Our starting design is a nanobody of 119 residues, modelled against a stretch of ATP phosphoribosyltransferase from the Bacteroidota/Chlorobiota group.

The target sequence: MSQLRIAIQKSGRLQEDSLKLLKESGLQFSNGRDQLKAQVGNLPIELLFLRDDDIPQYVEDRVADIGIVGEKRVG

The starting nanobody: QVQLQESGGGLVQSGGSLRLSCAASRNISSFLFMGWYRQAPGNQRELVASILINGGINYVDSVKGRFTISRDIAENTVYLQMNSLNPEDTAVYYCKGILITSNRMSPYWGKGTQVTVSS

Modelled complex:
């Protein structure tokens, strides 16, 4: 199976929640300072740490398979 | 609301087999990750086997060659076939799914099913 590439925000609450969930699920990876990407050690998953504004383009260009950008709320 | 329901646990003699099922209340093709975990008394819950949205599969070393994870997308069900069971496999087995959307990742757990392997 090929790598699954997931684009996530470089920082912020959504990023923190996503990484926490993955670690609590037993996935192993390092997310040290200023990382651009992380390989998940027990699954064919690569995390890409991107600015919010860049995530949609990376998915459109198929550099990332899935992107998590959050939802803009009205009001 | 996503619900996961495990079944297939029970009492089995050493060397025997069981097949666990995890039925989901929604389309499992939307889960980034579905995994089987187990928790023996006095231990932390540990990942045993997993299957990714793209079909990627992983096992922990202690179950390789004995356990097989699979899924049936039409039935919205993930399975764990457990062969050559030994008493050290005794645990409550849990199914977990991570639903992924463009907005977030969301975890869902089943209630667990007991597997007891007698000597």
């Amino acid at each position: 199976m090929s790598q699954l590439r997931i684009a996530i925000q470089k920082s912020g609450r959504l990023q923190e929640d996503s990484l926490k969930l993955l670690k609590e699920s037993g996935l192993q990876f390092s997310n040290g300072r200023d990382q651009l990407k992380a390989q998940v050690g027990n699954l064919p998953i690569e995390l890409l740490f991107l600015r919010d504004d860049d995530i949609p383009q990376y998915v459109e260009d198929r550099v990332a398979d899935i992107g998590i950008v959050g939802e803009k709320r009205v009001g | 609301q996503v619900q996961l329901q495990e079944s297939g646990g029970g009492l089995v003699q050493s060397g025997g087999s069981l097949r666990l099922s995890c039925a989901a209340s929604r389309n499992i093709s939307s889960f980034l990750f579905m995994g089987w975990y187990r928790q023996a008394p006095g231990n932390q819950r540990e990942l045993v086997a997993s299957i990714l949205i793209n079909g990627g599969i992983n096992y922990v070393d202690s179950v390789k060659g004995r356990f097989t994870i699979s899924r049936d997308i039409a039935e919205n069900t993930v399975y764990l076939q457990m062969n050559s069971l030994n008493p050290e496999d005794t645990a409550v087995y849990y199914c977990k799914g991570i639903l992924i959307t463009s907005n977030r990742m969301s975890p869902y757990w089943g209630k667990g099913t007991q597997v007891t392997v007698s000597s």

We number residues sequentially along each chain, without an antibody numbering scheme. Every structure and outcome here is a computed prediction; no affinity has been measured.

The nanobody sits on a largely hydrophobic surface. Its CDR3 lays Ile98, Met105 and Pro107 against the target helix around Leu21, rests Ile100 on the target's Ile66 and Ile68, and makes a backbone hydrogen bond from Ser102 to target Val69. In CDR2, Leu52 covers the target's Leu43, Pro44 and Ile45, while Ile53 meets target Leu4. CDR1 reaches the target's Ile6 and Leu27, and the binder's Tyr37 and Lys96 hydrogen-bond to target Ser25.

Each variant makes substitutions in the nanobody and is compared with the working design, the best one so far.

## Positions 98 and 106

We begin in CDR3 with Ile98His and Ser106Asn. The predicted effect is strongly negative. Ile98 lies against target Leu21, which Ser106 only grazes, and the variant has no reliable placement on the target. A polar histidine may be a poor partner for that leucine, but we cannot separate the two substitutions.

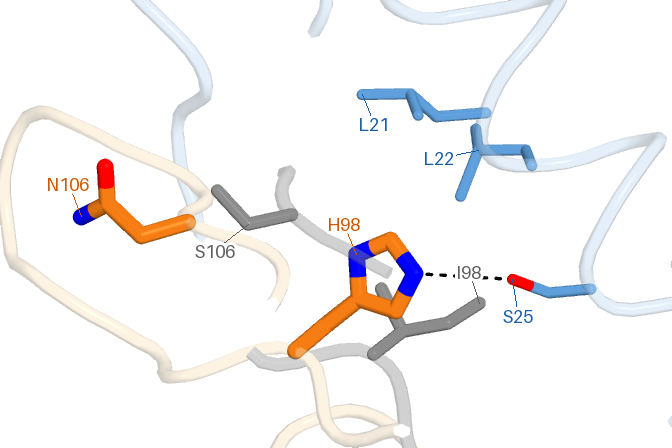
Ile98His and Ser106Asn near target Leu21, Leu22 and Ser25, with old side chains in gray, new ones in orange and target residues in blue. Throughout, dashed lines are the polar contacts of just the one model drawn; the text goes by what most predictions agree on, which may be fewer bonds.

## Position 55

Gly55Leu, in CDR2, is predicted to impair binding severely. The glycine has no persistent contact with the target, yet with leucine the complex cannot be modelled with confidence. Lost contacts do not explain this. Perhaps the loop needs a backbone shape that glycine adopts easily, or has no room for a side chain.

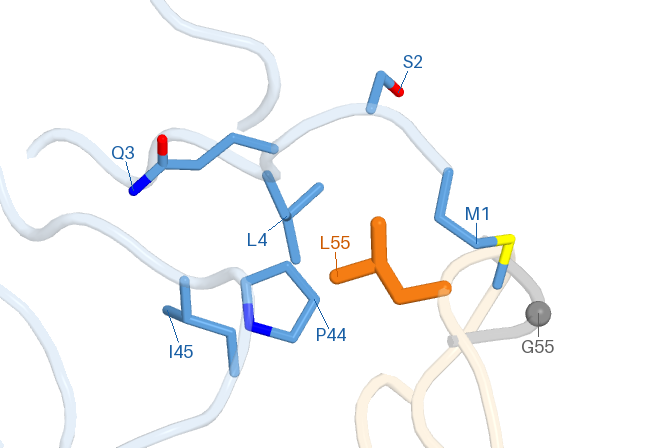
Gly55Leu beside target Met1 to Leu4, Pro44 and Ile45.

## Positions 105 and 107

Next come Met105Ile and Pro107Ile in CDR3, and the predicted effect is large and negative. Met105 spreads across the target's Ser18, Leu21, Leu22 and Ile68, with Pro107 also on Leu21. The variant finds no convincing pose. Since isoleucine is hydrophobic too, shape may be the issue: it offers neither methionine's flexible reach nor proline's fixed backbone.

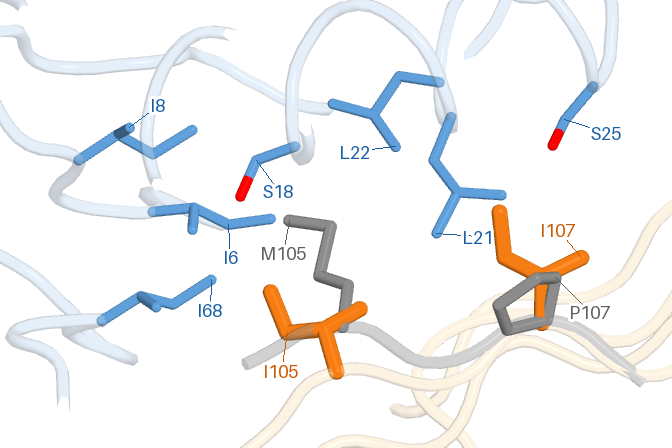
Met105Ile and Pro107Ile laid onto the earlier design's pose, near target Ser18, Leu21, Leu22 and Ile68.

## Positions 52 and 104

Leu52Tyr in CDR2, together with Arg104Met in CDR3, is predicted to improve binding. Tyr52 keeps the target's Leu43 and Ile45, gives up Pro44, reaches Leu27 and hydrogen-bonds to the backbone of Ser25. Where Arg104 only brushed target Leu14 and Ile68, methionine settles against Gly70 and Glu71.

Nearby, the binder's Tyr37 moves its hydrogen bond to the target's Glu24 backbone, Phe33 shifts from target Leu27 to Ser25, and Asn54 gains a bond to the target's Pro44 backbone. Either substitution could be responsible for the gain, and both enter the working design.

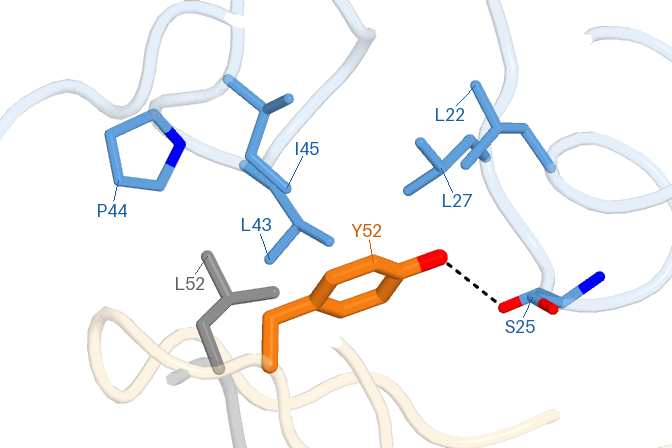
Leu52Tyr among target Leu22, Ser25, Leu27, Leu43, Pro44 and Ile45.

## Position 103

With Asn103Thr in CDR3, the predicted effect is sharply negative. In the working design, Asn103 rests on target Val69 and pairs its backbone with those of Val69 and Gly70. Threonine loses those bonds and merely skims the surface, while the binder's Met104 loses target Gly70. Branching so close to the backbone may disturb the pairing.

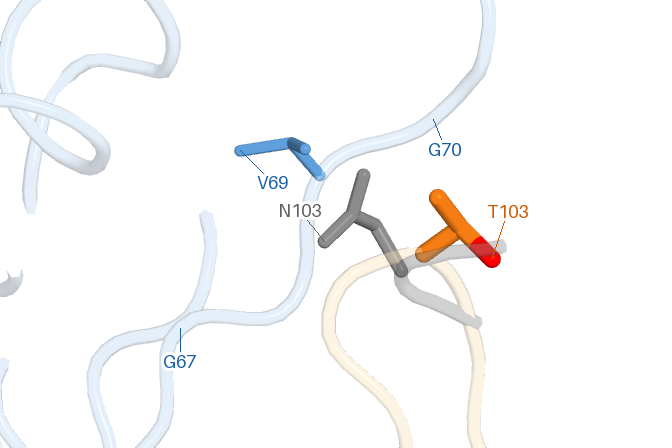
Asn103Thr beside target Gly67, Val69 and Gly70.

## Position 96

Lys96Arg, at the base of CDR3, has a positive predicted effect. The lysine by now makes only glancing contact with the target's Leu21, Glu24 and Ser25, whereas arginine forms a salt bridge with Glu24. The charge is the same, so the gain plausibly comes from arginine's reach and broad guanidinium group. The binder's Tyr52 also engages target Ser25 more closely, though Ile100 loses target Ile68. We carry Arg96 forward.

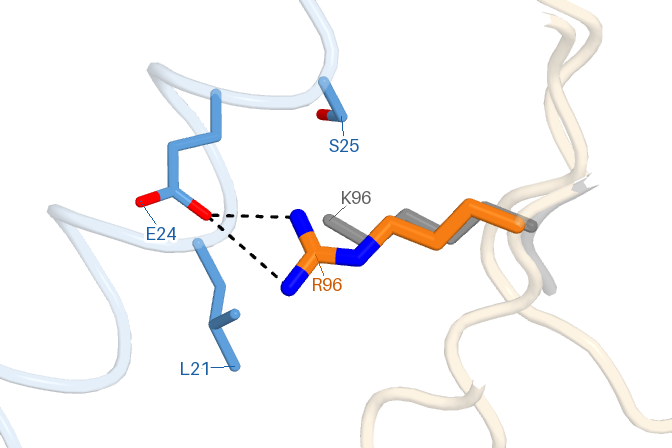
Lys96Arg near target Leu21, Glu24 and Ser25.

## Positions 56 and 98

Gly56Trp in CDR2 and Ile98Asn in CDR3 are predicted to impair binding greatly. Gly56 lies at the fringe of target Met1 and Leu43, and Ile98 covers target Leu21; the variant yields no dependable pose. Tryptophan may crowd the loop, or asparagine may leave the leucine without a hydrophobic partner. Both polar replacements of Ile98 have fared badly, but neither came alone.

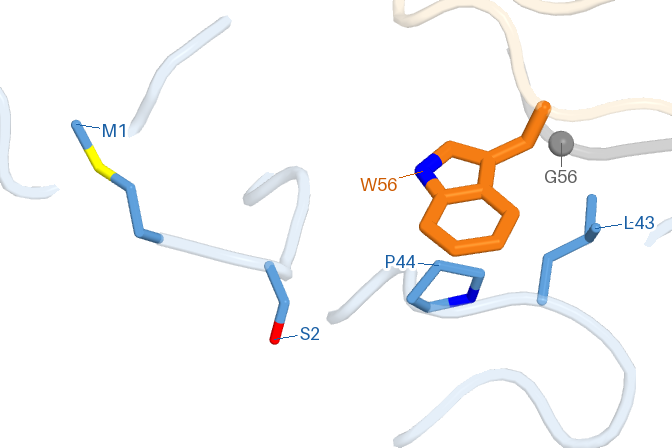
Gly56Trp near target Met1, Ser2, Leu43 and Pro44.

## Position 100

Ile100Tyr, in CDR3, leaves predicted binding about the same. Tyrosine keeps the contact with target Ile66, adds Ile68 and hydrogen-bonds to the backbone of Gly67. Meanwhile the binder's Tyr52 loses a hydrogen bond to target Ser25, which may offset those gains. The working design keeps isoleucine.

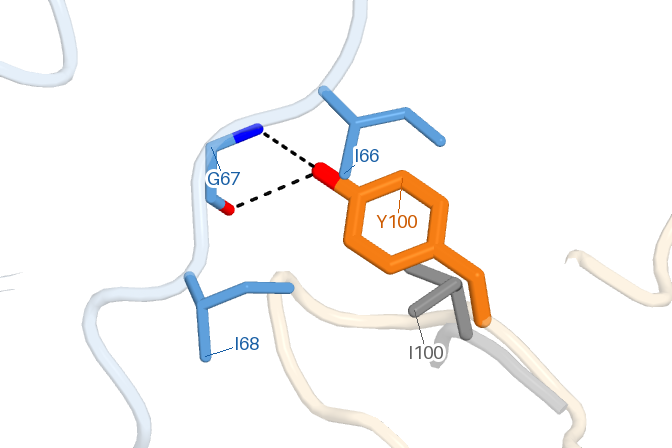
Ile100Tyr against target Ile66, Gly67 and Ile68.

## Position 52

Tyr52Leu restores the original residue, and the predicted effect is strongly negative. Tyrosine spans the target's Ser25, Leu27, Leu43 and Ile45 and hydrogen-bonds to Ser25; with leucine, no pose is trustworthy. The starting design accommodated leucine, so context matters: with Arg96 and Met104 in place, the interface seems to depend on the larger side chain.

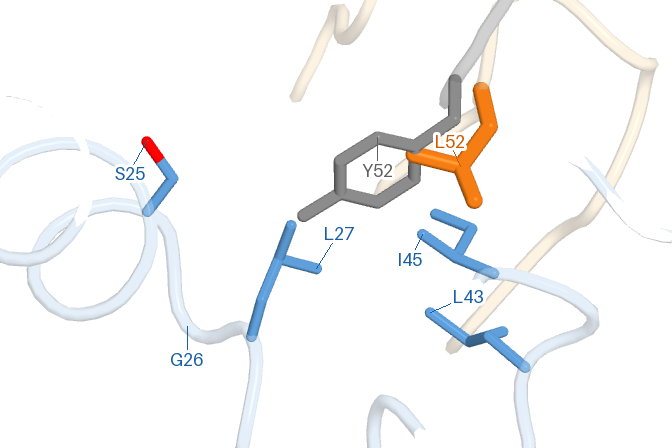
Tyr52Leu among target Ser25, Gly26, Leu27, Leu43 and Ile45.

## Positions 54 and 56

Asn54Phe with Gly56Asn, both in CDR2, is predicted to impair binding. Asn54 lies on target Leu4 and hydrogen-bonds to the backbones of Ser2 and Pro44. Phenylalanine contacts Leu4 and Pro44, but its ring cannot make those bonds. Asn56 gains target Leu43, while the binder's Tyr52 loses part of its hold on target Ser25 and Ile45. The added packing apparently fails to make up for these losses.

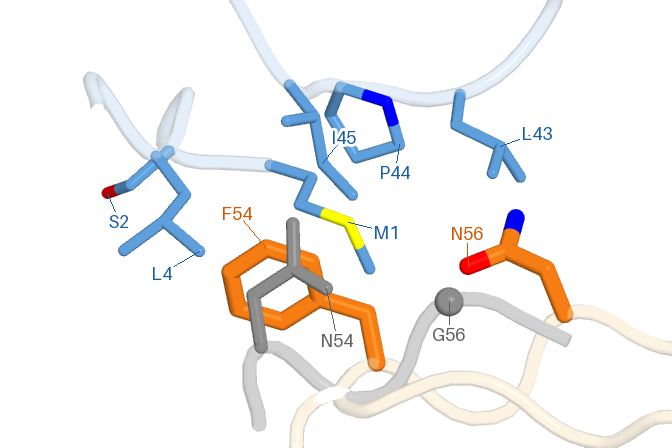
Asn54Phe and Gly56Asn near target Met1, Ser2, Leu4, Leu43, Pro44 and Ile45.

## Position 52 again

For Tyr52Trp, the predicted effect is positive. Tryptophan gives up tyrosine's hydrogen bonds to target Ser25 but still covers Ser25, Leu27, Leu43 and Ile45, and extends to Leu22. This suggests that filling the hydrophobic patch matters more than the hydroxyl does. The binder's Asn58 and Met104 also gain target Leu43 and Leu14, respectively, while Leu32 leaves target Ile6. Trp52 joins the working design.

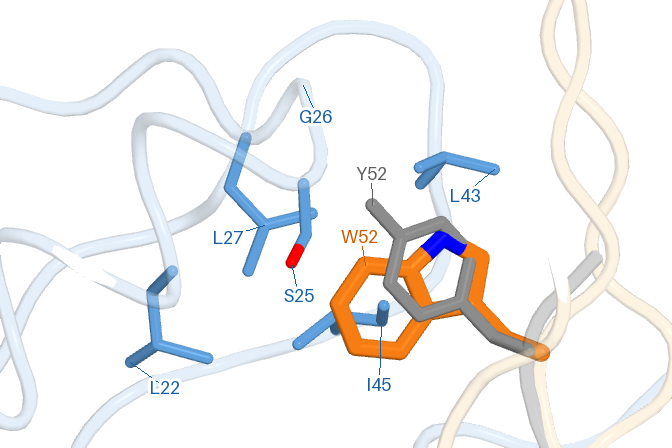
Tyr52Trp among target Leu22, Ser25, Gly26, Leu27, Leu43 and Ile45.

## Positions 54 and 56 again

Now we pair Asn54Glu with Gly56Asn, and the predicted effect is negative. Glutamate stays on target Leu4 but loses the bonds to the Ser2 and Pro44 backbones, as we might expect of a carboxylate, which cannot donate hydrogen bonds. Asn56 meets target Met1 and Pro44, and several CDR3 contacts rearrange. Both variants that change this pair contain Gly56Asn, so it could share the blame.

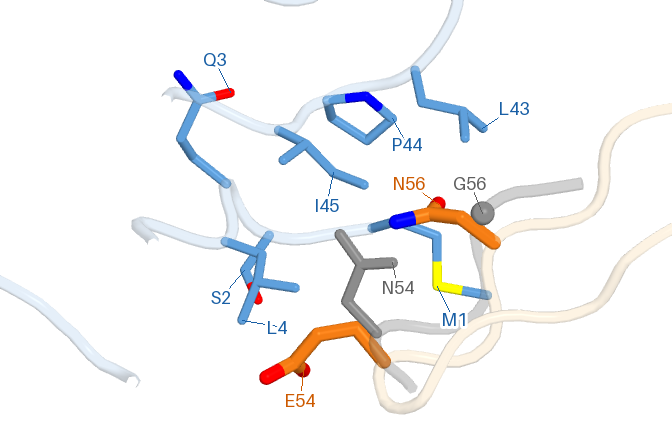
Asn54Glu and Gly56Asn near target Met1 to Leu4 and Leu43 to Ile45.

## Positions 96 and 102

Arg96Asp and Ser102Lys, in CDR3, are predicted to impair binding. The salt bridge to target Glu24 disappears, and neither new residue holds a lasting contact; Ser102 had only been brushing target Gly70 and Glu71. Reversing the charge opposite a glutamate is the likelier cause, although the lysine may contribute.

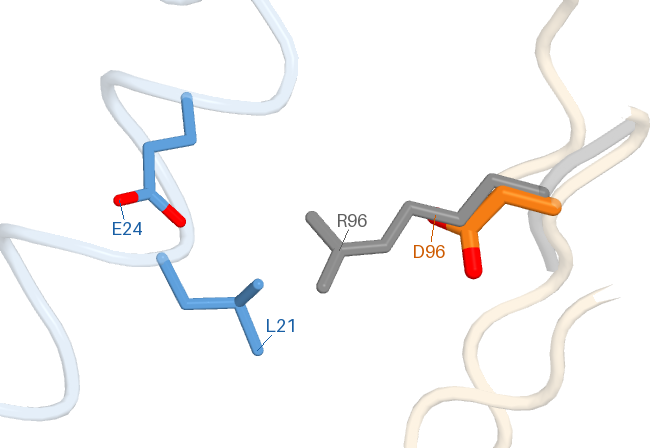
Arg96Asp near target Leu21 and Glu24.

## Position 100 again

Ile100Tyr returns, now alongside Trp52, and its predicted effect is essentially neutral. Tyrosine covers target Ile66 through Ile68 and again bonds to the Gly67 backbone. However, the binder's Asn103 loses its bond to target Gly70, and Met104 loses target Leu14. Once more, contacts seem to be traded, and isoleucine stays.

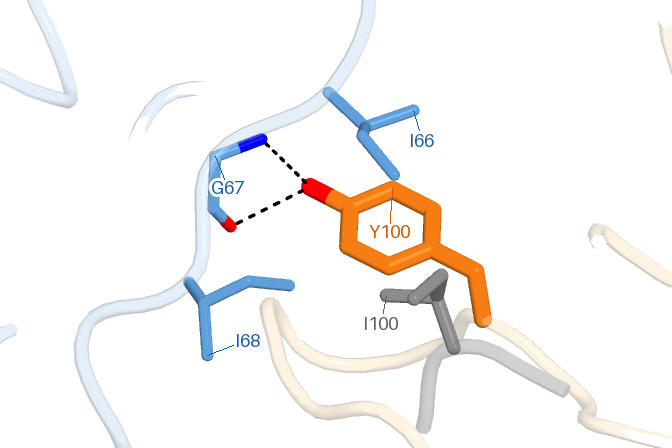
Ile100Tyr beside target Ile66, Gly67 and Ile68.

## Position 103 again

Asn103Leu makes little difference to predicted binding. Leucine preserves the backbone bond to target Val69 and lies against Gly67 and Val69. Its own bond to target Gly70 is gone, but the binder's Met105 now pairs with that backbone. So the amide appears dispensable, and threonine's trouble more likely lay in its shape: asparagine and leucine both branch one carbon farther out. We keep Asn103.

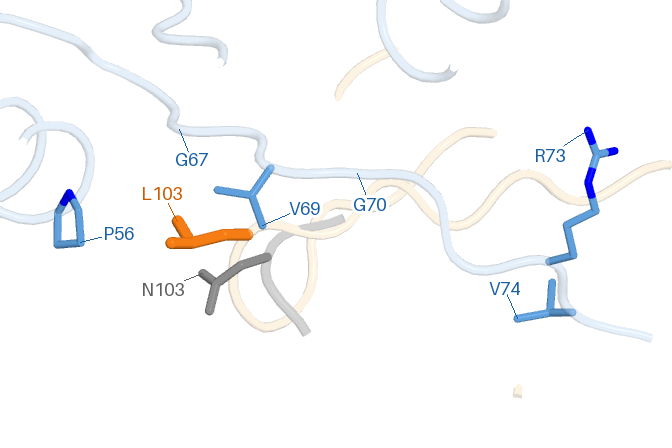
Asn103Leu near target Pro56, Gly67, Val69, Gly70, Arg73 and Val74.

## Positions 54 and 58

Asn54Ser and Asn58Thr, in CDR2, have a negative predicted effect. Threonine contacts target Leu43 just as Asn58 does. The shorter serine, though, hardly reaches target Leu4 and makes neither backbone bond to Ser2 or Pro44. That points toward position 54, without isolating it.

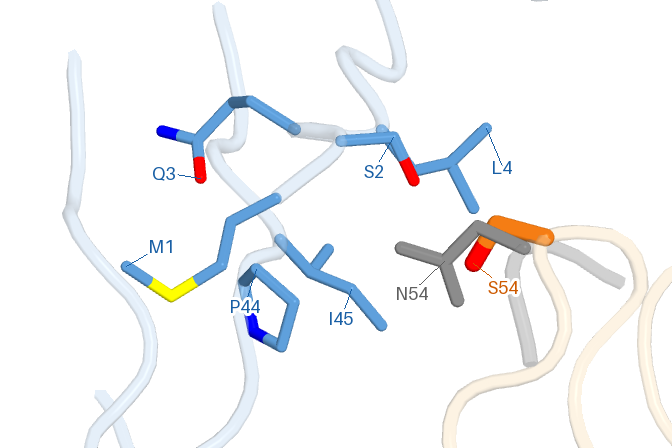
Asn54Ser near target Met1 to Leu4, Pro44 and Ile45.

## What this target wants

The best design overall carries Leu52Trp, Lys96Arg and Arg104Met. Its interface is modelled with confidence, and it is predicted to bind far better than the starting nanobody.

The final sequence: QVQLQESGGGLVQSGGSLRLSCAASRNISSFLFMGWYRQAPGNQRELVASIWINGGINYVDSVKGRFTISRDIAENTVYLQMNSLNPEDTAVYYCRGILITSNMMSPYWGKGTQVTVSS

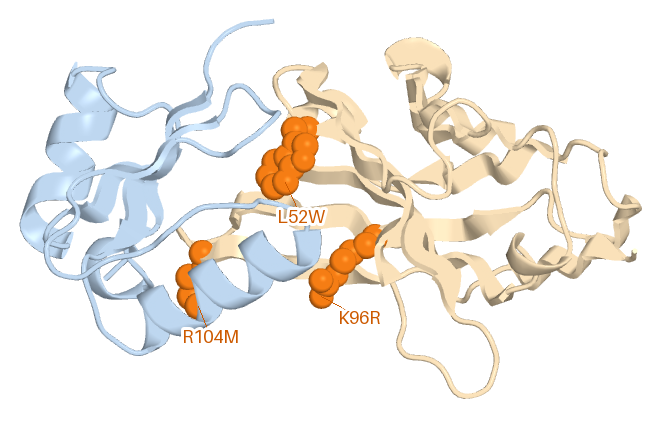
The whole final complex, with the target in pale blue, the binder in pale orange and side chains that differ from the start as orange spheres.

The predictions favor a large aromatic at binder position 52, tryptophan above tyrosine, to fill the patch around the target's Leu22, Leu27, Leu43 and Ile45. At binder position 96 they favor arginine, reaching target Glu24. Hydrophobic CDR3 residues carry much of the rest: Ile98, Met105 and Pro107 around target Leu21, isoleucine or tyrosine at 100 on target Ile66 and Ile68, and Met104 by target Leu14 and Gly70, though that methionine's own benefit is never isolated.

They also favor preserving hydrogen bonds to the target's backbone, with asparagine at binder position 54 for target Ser2 and Pro44, and asparagine or leucine at 103 for target Val69.

In the binder, the clearest things to avoid are leucine at 55, threonine at 103 and a return to leucine at 52. Paired substitutions argue more tentatively against polar residues at 98, an acid at 96, and replacing Asn54, Gly56, Met105 or Pro107.